The target is an alpha-L-arabinofuranosidase B arabinose-binding domain-containing protein from Streptomyces.

Target sequence: MSDYFQWPARLRSLNYPDRLIRHRLFEAFVDPDLSRKPEWRDSNFWLVPGLADQRLYSIQAVTPSSKFYLRHQGWRVKLQELPASDGQFAKDATFELTPPLKTDAIGNGGLSFRSLNFPSRYLRHRNFELWLDAFEDSDIYRQDASFRLAESALAP

Starting minibinder sequence: VKFPDEELERIARAAVRRYYPRATDQQVAYPTRIVASVFRAADDYTEQQVIGAVKGLRDSIFAGRAALSR

Co-folded model of the target and the binder:
Amino acid sequence: MSDYFQWPARLRSLNYPDRLIRHRLFEAFVDPDLSRKPEWRDSNFWLVPGLADQRLYSIQAVTPSSKFYLRHQGWRVKLQELPASDGQFAKDATFELTPPLKTDAIGNGGLSFRSLNFPSRYLRHRNFELWLDAFEDSDIYRQDASFRLAESALAP
Amino acid sequence: VKFPDEELERIARAAVRRYYPRATDQQVAYPTRIVASVFRAADDYTEQQVIGAVKGLRDSIFAGRAALSR
């Protein structure tokens, strides 16, 4: 079985295709693609079996030694090291991959991320910060919450 | 239509192999799982949309491999 040893990927914004999800100072942003060495680790993630539900996904950052995951906290998406045990962390860090909320992108590889523990909320960018916001049926929300997987800046 | 999960996976995997005939089994597995997961969450879709999603994913994930080779 090789599903868990895929090379990492980047998460490109649908409506800002020059921008990728990345972390800096333990917060998540949608920032311009800066494929320079100091930043190549910050925008690379694995989509791994979800910490709270292995049929779903967690978003694991590429880091040298410790395991770090994107999780929501106070609706802000943050990067946090996996605690020794914490069922709440695991739920906060688990997402369902869904059809893109910008629905016409489904046939072109778009996707959205729905929270496991708050299923009316999706990952979306807001002022280029990554938040977990309640769904709004607007074109802006739908675009902001839609992403595509992009090539990793790293070799596995 | 909404296919059973097993059939959706087979459709997605076949599409990945069709579009990426030189991909290793490991390279096939990841995009298959991602596409299947997305469509598993959909209420209704067509096989053509699954195939198109694989092509779009190739443009996003595998484009760098081709660009690096060129």

Every structure and outcome here is a computed prediction, and none comes from a laboratory measurement.

## Mutant 1

Glycine in place of the binder's Phe39, methionine in place of Phe62 and tryptophan in place of Ala63 are together expected to hurt. Removing the ring at 39, in the second helix, ends its contact with target Ile106, a plausible cause. In the loop, Met62 finds no partner and Trp63 only grazes target Trp7. Binder Val38 exchanges target Leu111 for Leu97, while binder Ala41 and Ala42 gain contacts. The starting design remains the running best.

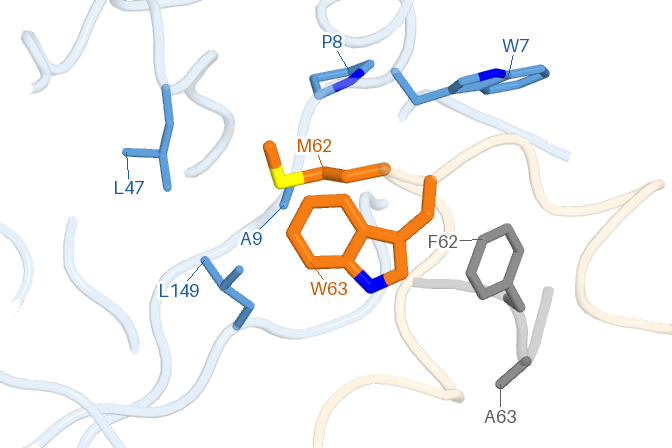
Trp63 and Met62 near target Trp7, Ala9 and Leu149, with the old binder overlaid on the new pose, old side chains gray, new ones orange and target residues blue. Here and below, any dashes link polar atoms that lie close in one sampled model; only those that persist from model to model count as bonds in the text.

## Mutant 2

With methionine in place of Gln26 and leucine in place of Phe39, both in the binder's second helix, the mutant is expected to hurt binding. Met26 rests against target Asp3, where glutamine brushed Ser2 and Phe5, and Leu39 still reaches target Ile106. A nonpolar group beside an acid may be a poor match, or leucine may cover Ile106 less well. Neither mutation is kept.

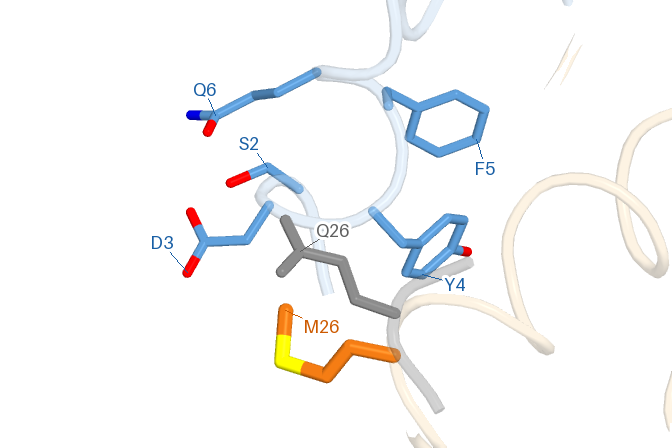
Met26 in place of glutamine, beside target Ser2 through Gln6.

## Mutant 3

Asparagine in place of Gln26 and serine in place of Tyr30 are expected to make little difference. Asn26 loses glutamine's faint contacts. Ser30 gives up tyrosine's contact with target Gln6 but meets Phe5 and hydrogen-bonds to its backbone, perhaps an even trade. The running best stands.

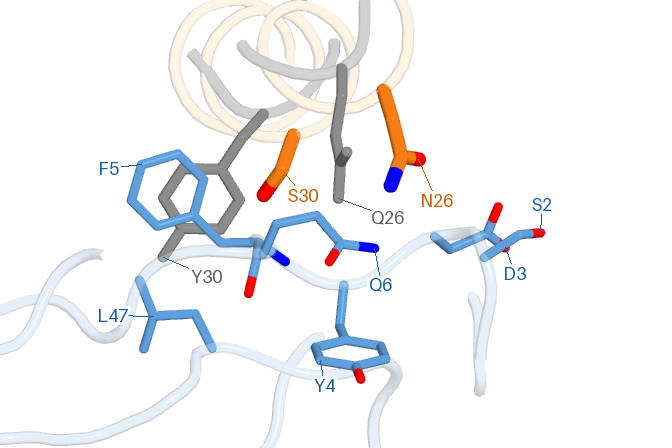
Ser30 and Asn26 near target Phe5, Gln6 and Leu47.

## Mutant 4

No real change is expected from phenylalanine in place of Ala29 and alanine in place of Ser60. Phe29 leans on target Asp3, which alanine hardly reached. In the third helix, Ala60 loses serine's hydrogen bond to the target's Leu149 backbone but forms a main-chain bond with Glu151. The hydroxyl seems dispensable, though the mutant is not adopted.

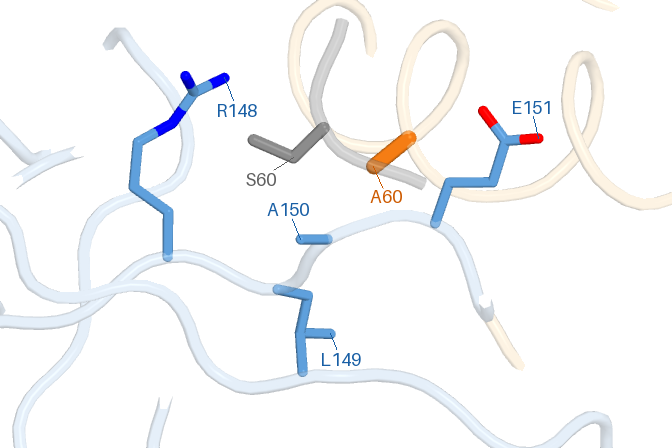
Ala60 in place of serine, beside target Arg148 through Glu151.

## Mutant 5

Tryptophan in place of Gln26 and isoleucine in place of Ser37 are expected to hurt badly. Trp26 reaches target Gln6 and Trp7. Ile37 stays against target Tyr57 and Leu97 and adds Phe5, but cannot make serine's hydrogen bond to Tyr57. The binder moves, and its Ile34 loses target Leu47, Tyr57 and Leu97. The added bulk may pry this hydrophobic cluster apart, and both mutations are dropped.

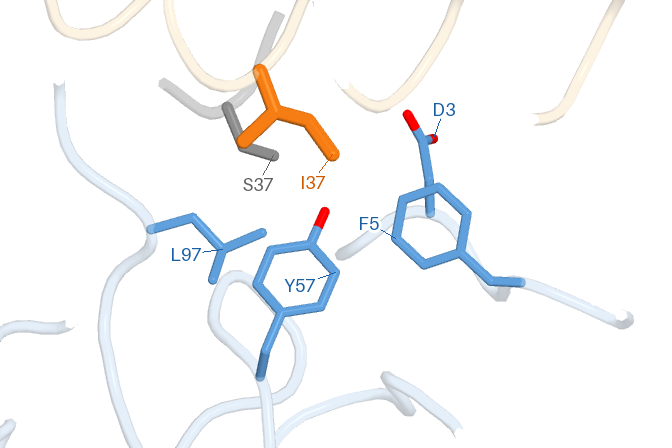
Ile37 in place of serine, among target Phe5, Tyr57 and Leu97.

## Mutant 6

Leucine in place of Ser37, with isoleucine in place of Val38, is expected to hurt severely. The hydrogen bond from 37 to target Tyr57 again disappears, although Ile38 adds target Ile106 to valine's partners Thr98, Pro99 and Leu111. As the binder repositions, its Arg33 loses a hydrogen bond to target Tyr57 and its Ile34 loses target Leu47. Both larger residues tried at 37 accompany large setbacks, suggesting a need for something small and polar. The running best is unchanged.

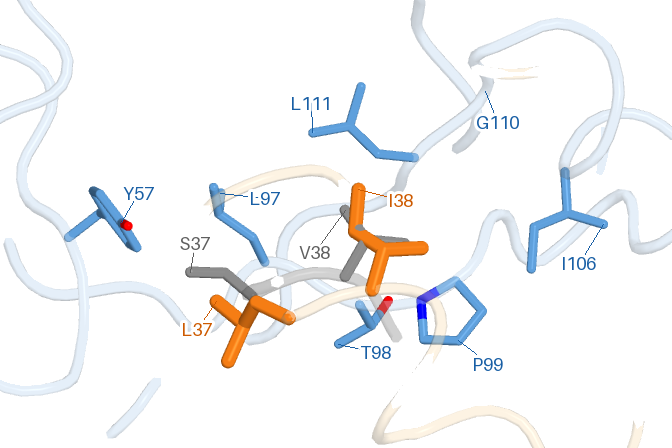
Leu37 and Ile38 against target Tyr57, Leu97, Pro99 and Leu111.

## Mutant 7

This mutant has valine in place of Gln26, asparagine in place of Gly52 and serine in place of Ile61, and is expected to be roughly neutral. Val26 stays clear of the target, while Asn52 and Ser61 firm up slight contacts with target Gly107 and Glu151, respectively. These peripheral adjustments seem to matter little and are not retained.

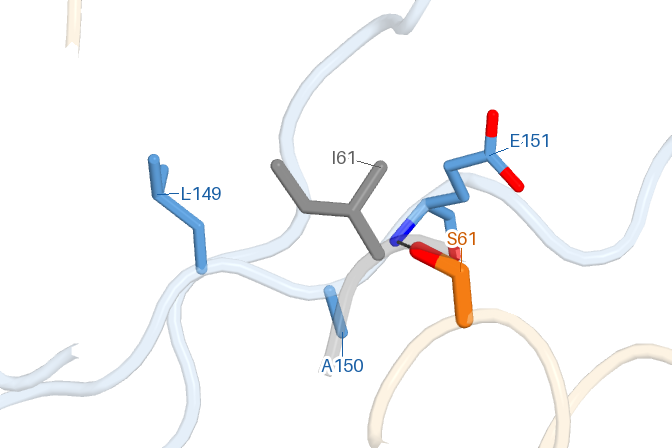
Ser61 in place of isoleucine, near target Leu149, Ala150 and Glu151.

## Mutant 8

Glycine in place of Ala29 and alanine in place of both Ser60 and Gly64 are expected to leave binding much as it was. Position 29 still skims target Asp3, Ala60 repeats its main-chain bond to target Glu151, and Ala64 loses a faint contact with that glutamate. Binder Arg33 loses a hydrogen bond to target Tyr57 without evident cost. The starting design stays the running best.

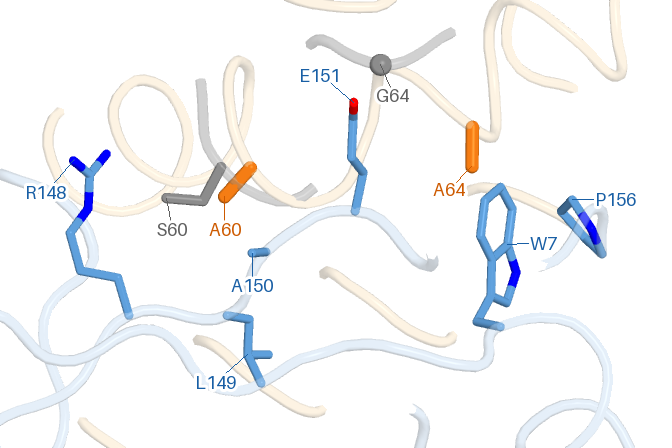
Ala60 and Ala64 near target Arg148, Leu149 and Glu151.

## Mutant 9

A large penalty is expected from lysine in place of Ile34 and methionine in place of Phe39, which hurt enough that no reliable complex is predicted. Ile34 sat among target Leu47, Tyr57, Leu97 and Leu149, and Phe39 covered target Ile106. Burying a charge in that nonpolar cluster is the likelier problem, although the mutations are not separated. Both are discarded.

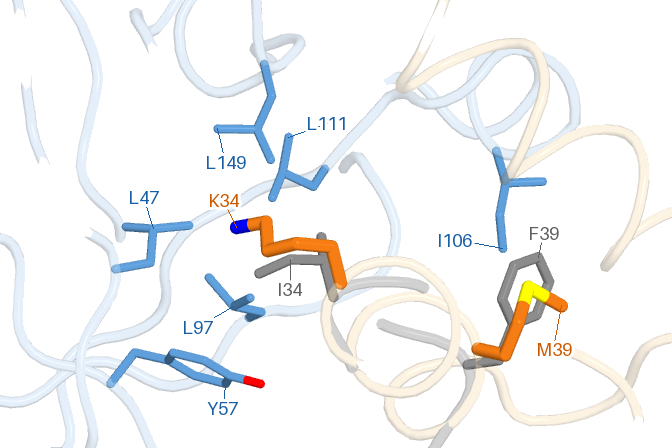
Lys34 and Met39 overlaid on the earlier pose, near target Leu47, Tyr57, Leu97 and Ile106.

## Mutant 10

Phenylalanine in place of Tyr19, in the first helix, and glycine in place of Ala63, in the loop, are expected to help. Neither position holds a lasting contact before or after, so direct contacts do not explain the gain. The binder does settle differently, with its Tyr30 now against target Trp7 and Leu47 and hydrogen-bonded to the Leu47 backbone. This mutant becomes the running best.

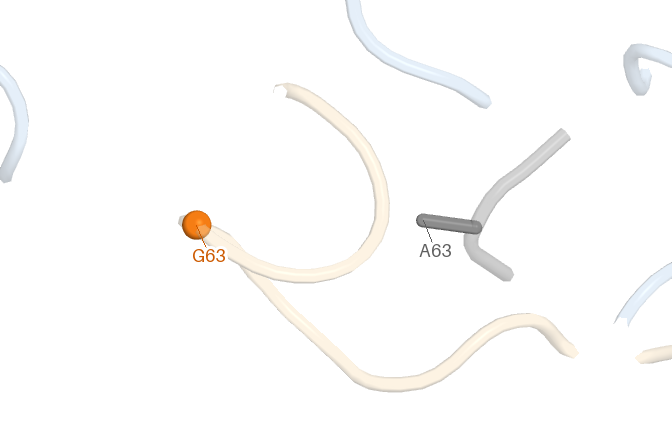
Gly63 in place of alanine, with the old binder overlaid on the new pose and no target residue near enough to draw.

## Mutant 11

Aspartate in place of both Arg40 and Ala42, with asparagine in place of Arg70, is expected to hurt greatly, leaving no dependable binding mode. Of the three, only Ala42 had even a slight contact, with target Pro99, so lost contacts explain little. The sharp move toward negative charge may be responsible. Mutant 10 remains the running best.

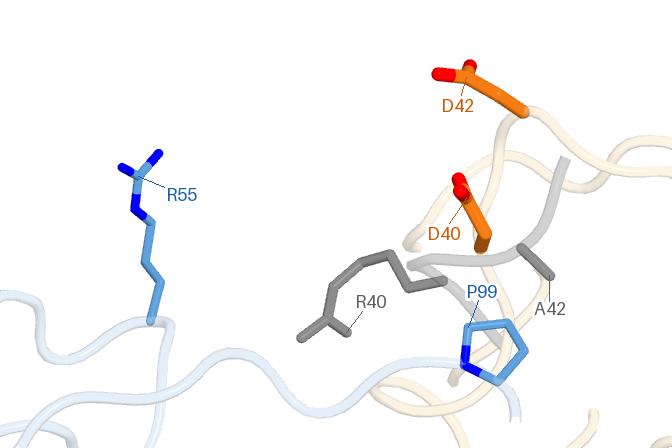
Asp40 and Asp42 with target Arg55 and Pro99.

## Mutant 12

Phenylalanine in place of Ile61, methionine in place of Leu68 and glutamine in place of Arg70 are expected neither to help nor to hurt. Position 61 exchanges target Glu151 for the nonpolar Ala9 and Leu149, while 68 and 70 remain unengaged. The binder shifts, its Tyr30 losing target Leu47 and its Pro31 losing target Trp7, which may cancel any benefit. None is carried forward.

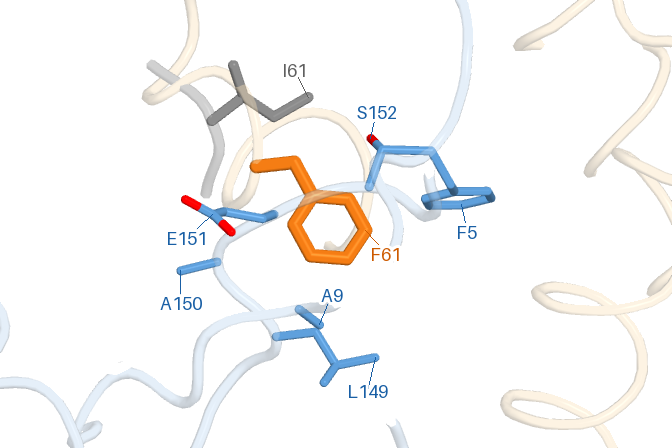
Phe61 in place of isoleucine, near target Ala9, Leu149 and Glu151.

## Mutant 13

With phenylalanine in place of Tyr30, threonine in place of Ile34 and valine in place of Gln49, the mutant is expected to hurt binding considerably. Phe30 cannot hydrogen-bond to the target's Leu47 backbone, and Val49 trades target Gly107 for a glancing contact with Ile106. Thr34 makes a backbone hydrogen bond to target Tyr57 but loses all of isoleucine's hydrophobic packing, probably the main cost. In the altered pose, binder Val38 also leaves target Leu111, and binder Ala53 loses its main-chain bond to target Gly107. The mutant is set aside.

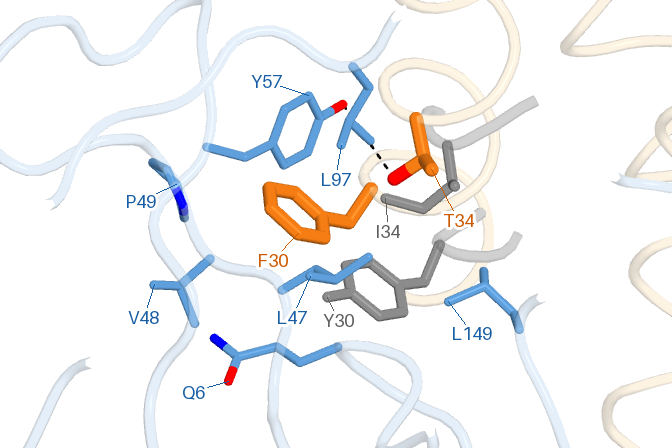
Phe30 and Thr34 near target Leu47, Tyr57 and Leu97.

## Mutant 14

Leucine in place of Gln27 and phenylalanine in place of both Val38 and Leu68 are expected to hurt markedly, and the binder can no longer be placed with confidence. Only Val38 had a stable partner, target Leu111, so an oversized ring there is a reasonable suspect. The running best is retained.

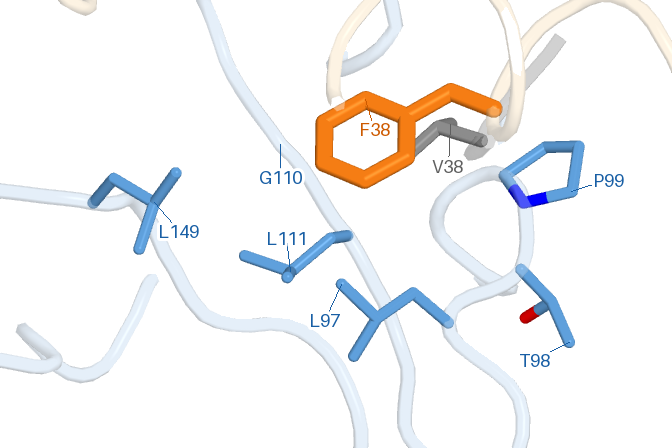
Phe38 in place of valine, near target Leu97, Pro99 and Leu111.

## Mutant 15

Isoleucine in place of Leu57, glutamate in place of Ser60 and histidine in place of Leu68 are expected to help. Glu60 replaces serine's backbone hydrogen bond with salt bridges to target Arg12 and Arg148, and also lies against Ala150. Ile57 loosens leucine's hold on target Leu149, His68 has no partner, and binder Pro31 loses target Trp7. Charge pairing is thus the likeliest source of the gain, and all three mutations enter the running best.

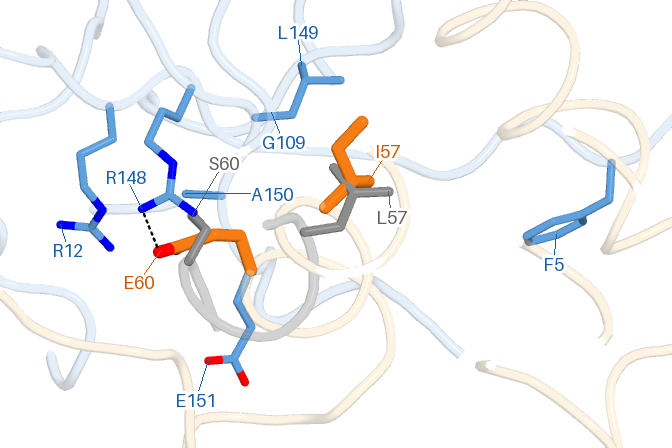
Glu60 and Ile57 near target Arg12, Arg148 and Leu149.

## Mutant 16

Leucine in place of Ile57, a reversion, and glycine in place of Ile61 are expected to help. Leu57 regains firm contact with target Leu149. Gly61 gives up target Ala150, as does binder Glu60, but binder Phe62 now reaches target Ala9, and binder Tyr20 and Pro31 meet target Trp7. Leucine's fit, glycine's flexibility or both may allow this closer seating. The mutant becomes the running best.

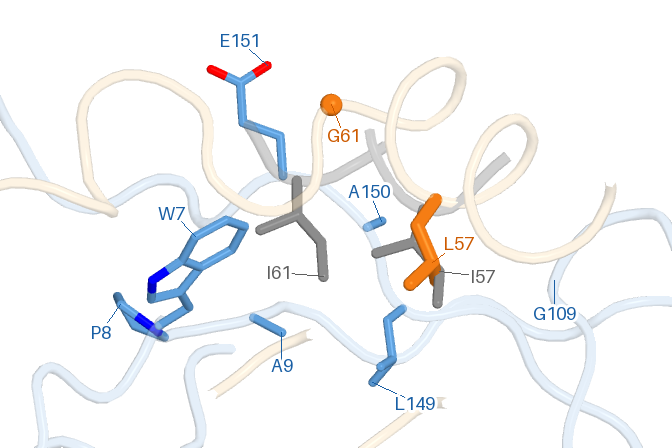
Gly61 and Leu57 near target Trp7, Ala9, Leu149 and Glu151.

## Mutant 17

Alanine in place of Ile34 and lysine in place of Val38 are expected to hurt heavily, with no credible pose emerging. Ile34 filled the space among target Leu47, Tyr57 and Leu97, and Val38 lay against target Pro99 and Leu111. Alanine probably leaves a cavity, while lysine brings charge to a nonpolar patch. Neither is kept.

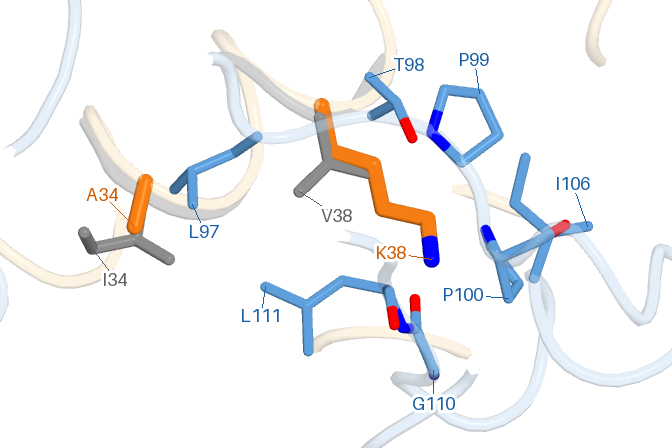
Ala34 and Lys38 overlaid on the earlier pose, near target Leu97, Pro99 and Leu111.

## Mutant 18

Phenylalanine in place of Glu60, leucine in place of Gly61 and histidine in place of Phe62 are expected to hurt substantially. Phe60 touches target Arg12, Leu149 and Ala150 but forfeits both salt bridges. Leu61 meets target Phe5 and Glu151, while His62 abandons target Trp7, Ala9 and Leu149 for a hydrogen bond to the Ser2 backbone. The binder shifts, and its Tyr20 and Pro31 lose target Trp7. The new contacts apparently cannot offset these losses, and the running best holds.

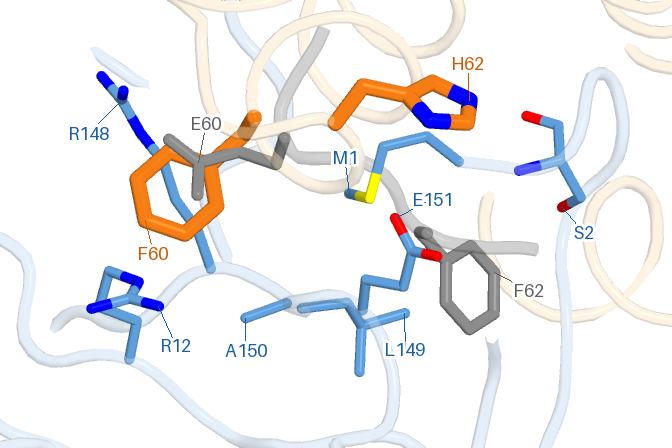
Phe60 and His62 near target Ser2, Arg12, Arg148 and Leu149.

## The final design

Mutant 16 is the best overall, with a confidently modelled interface, and is predicted to be far better than the start. It carries Phe19, Glu60, Gly61, Gly63 and His68.

Final sequence: VKFPDEELERIARAAVRRFYPRATDQQVAYPTRIVASVFRAADDYTEQQVIGAVKGLRDEGFGGRAAHSR

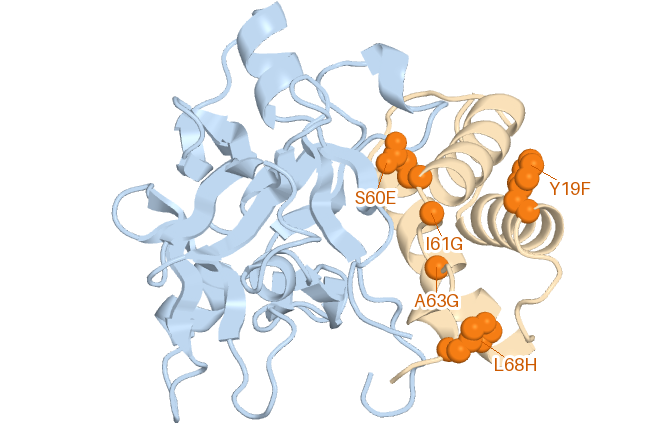
The final complex, with the target pale blue, the binder pale orange and side chains that differ from the start as orange spheres.

## What the target wants

The predictions favor a second helix that fits closely against the target's hydrophobic strands. That means binder Ile34 against target Leu47, Tyr57 and Leu97, a small hydrogen-bonding Ser37 at target Tyr57, a compact Val38 at target Pro99 and Leu111, and Phe39 over target Ile106. From the third helix and following loop, they favor Leu57 on target Leu149, an acid at 60 facing target Arg12 and Arg148, and an aromatic Phe62 beside target Trp7, Ala9 and Leu149. Binder Tyr20, Tyr30 and Pro31 also gather around target Trp7, and glycines at 61 and 63 accompany gains.

The predictions disfavor charged, polar or undersized side chains at 34, larger ones at 37 or 38, and acids at 40 and 42. Because every mutant combines mutations, these preferences are inferred, with the most consistent support at 34, 37 and 38.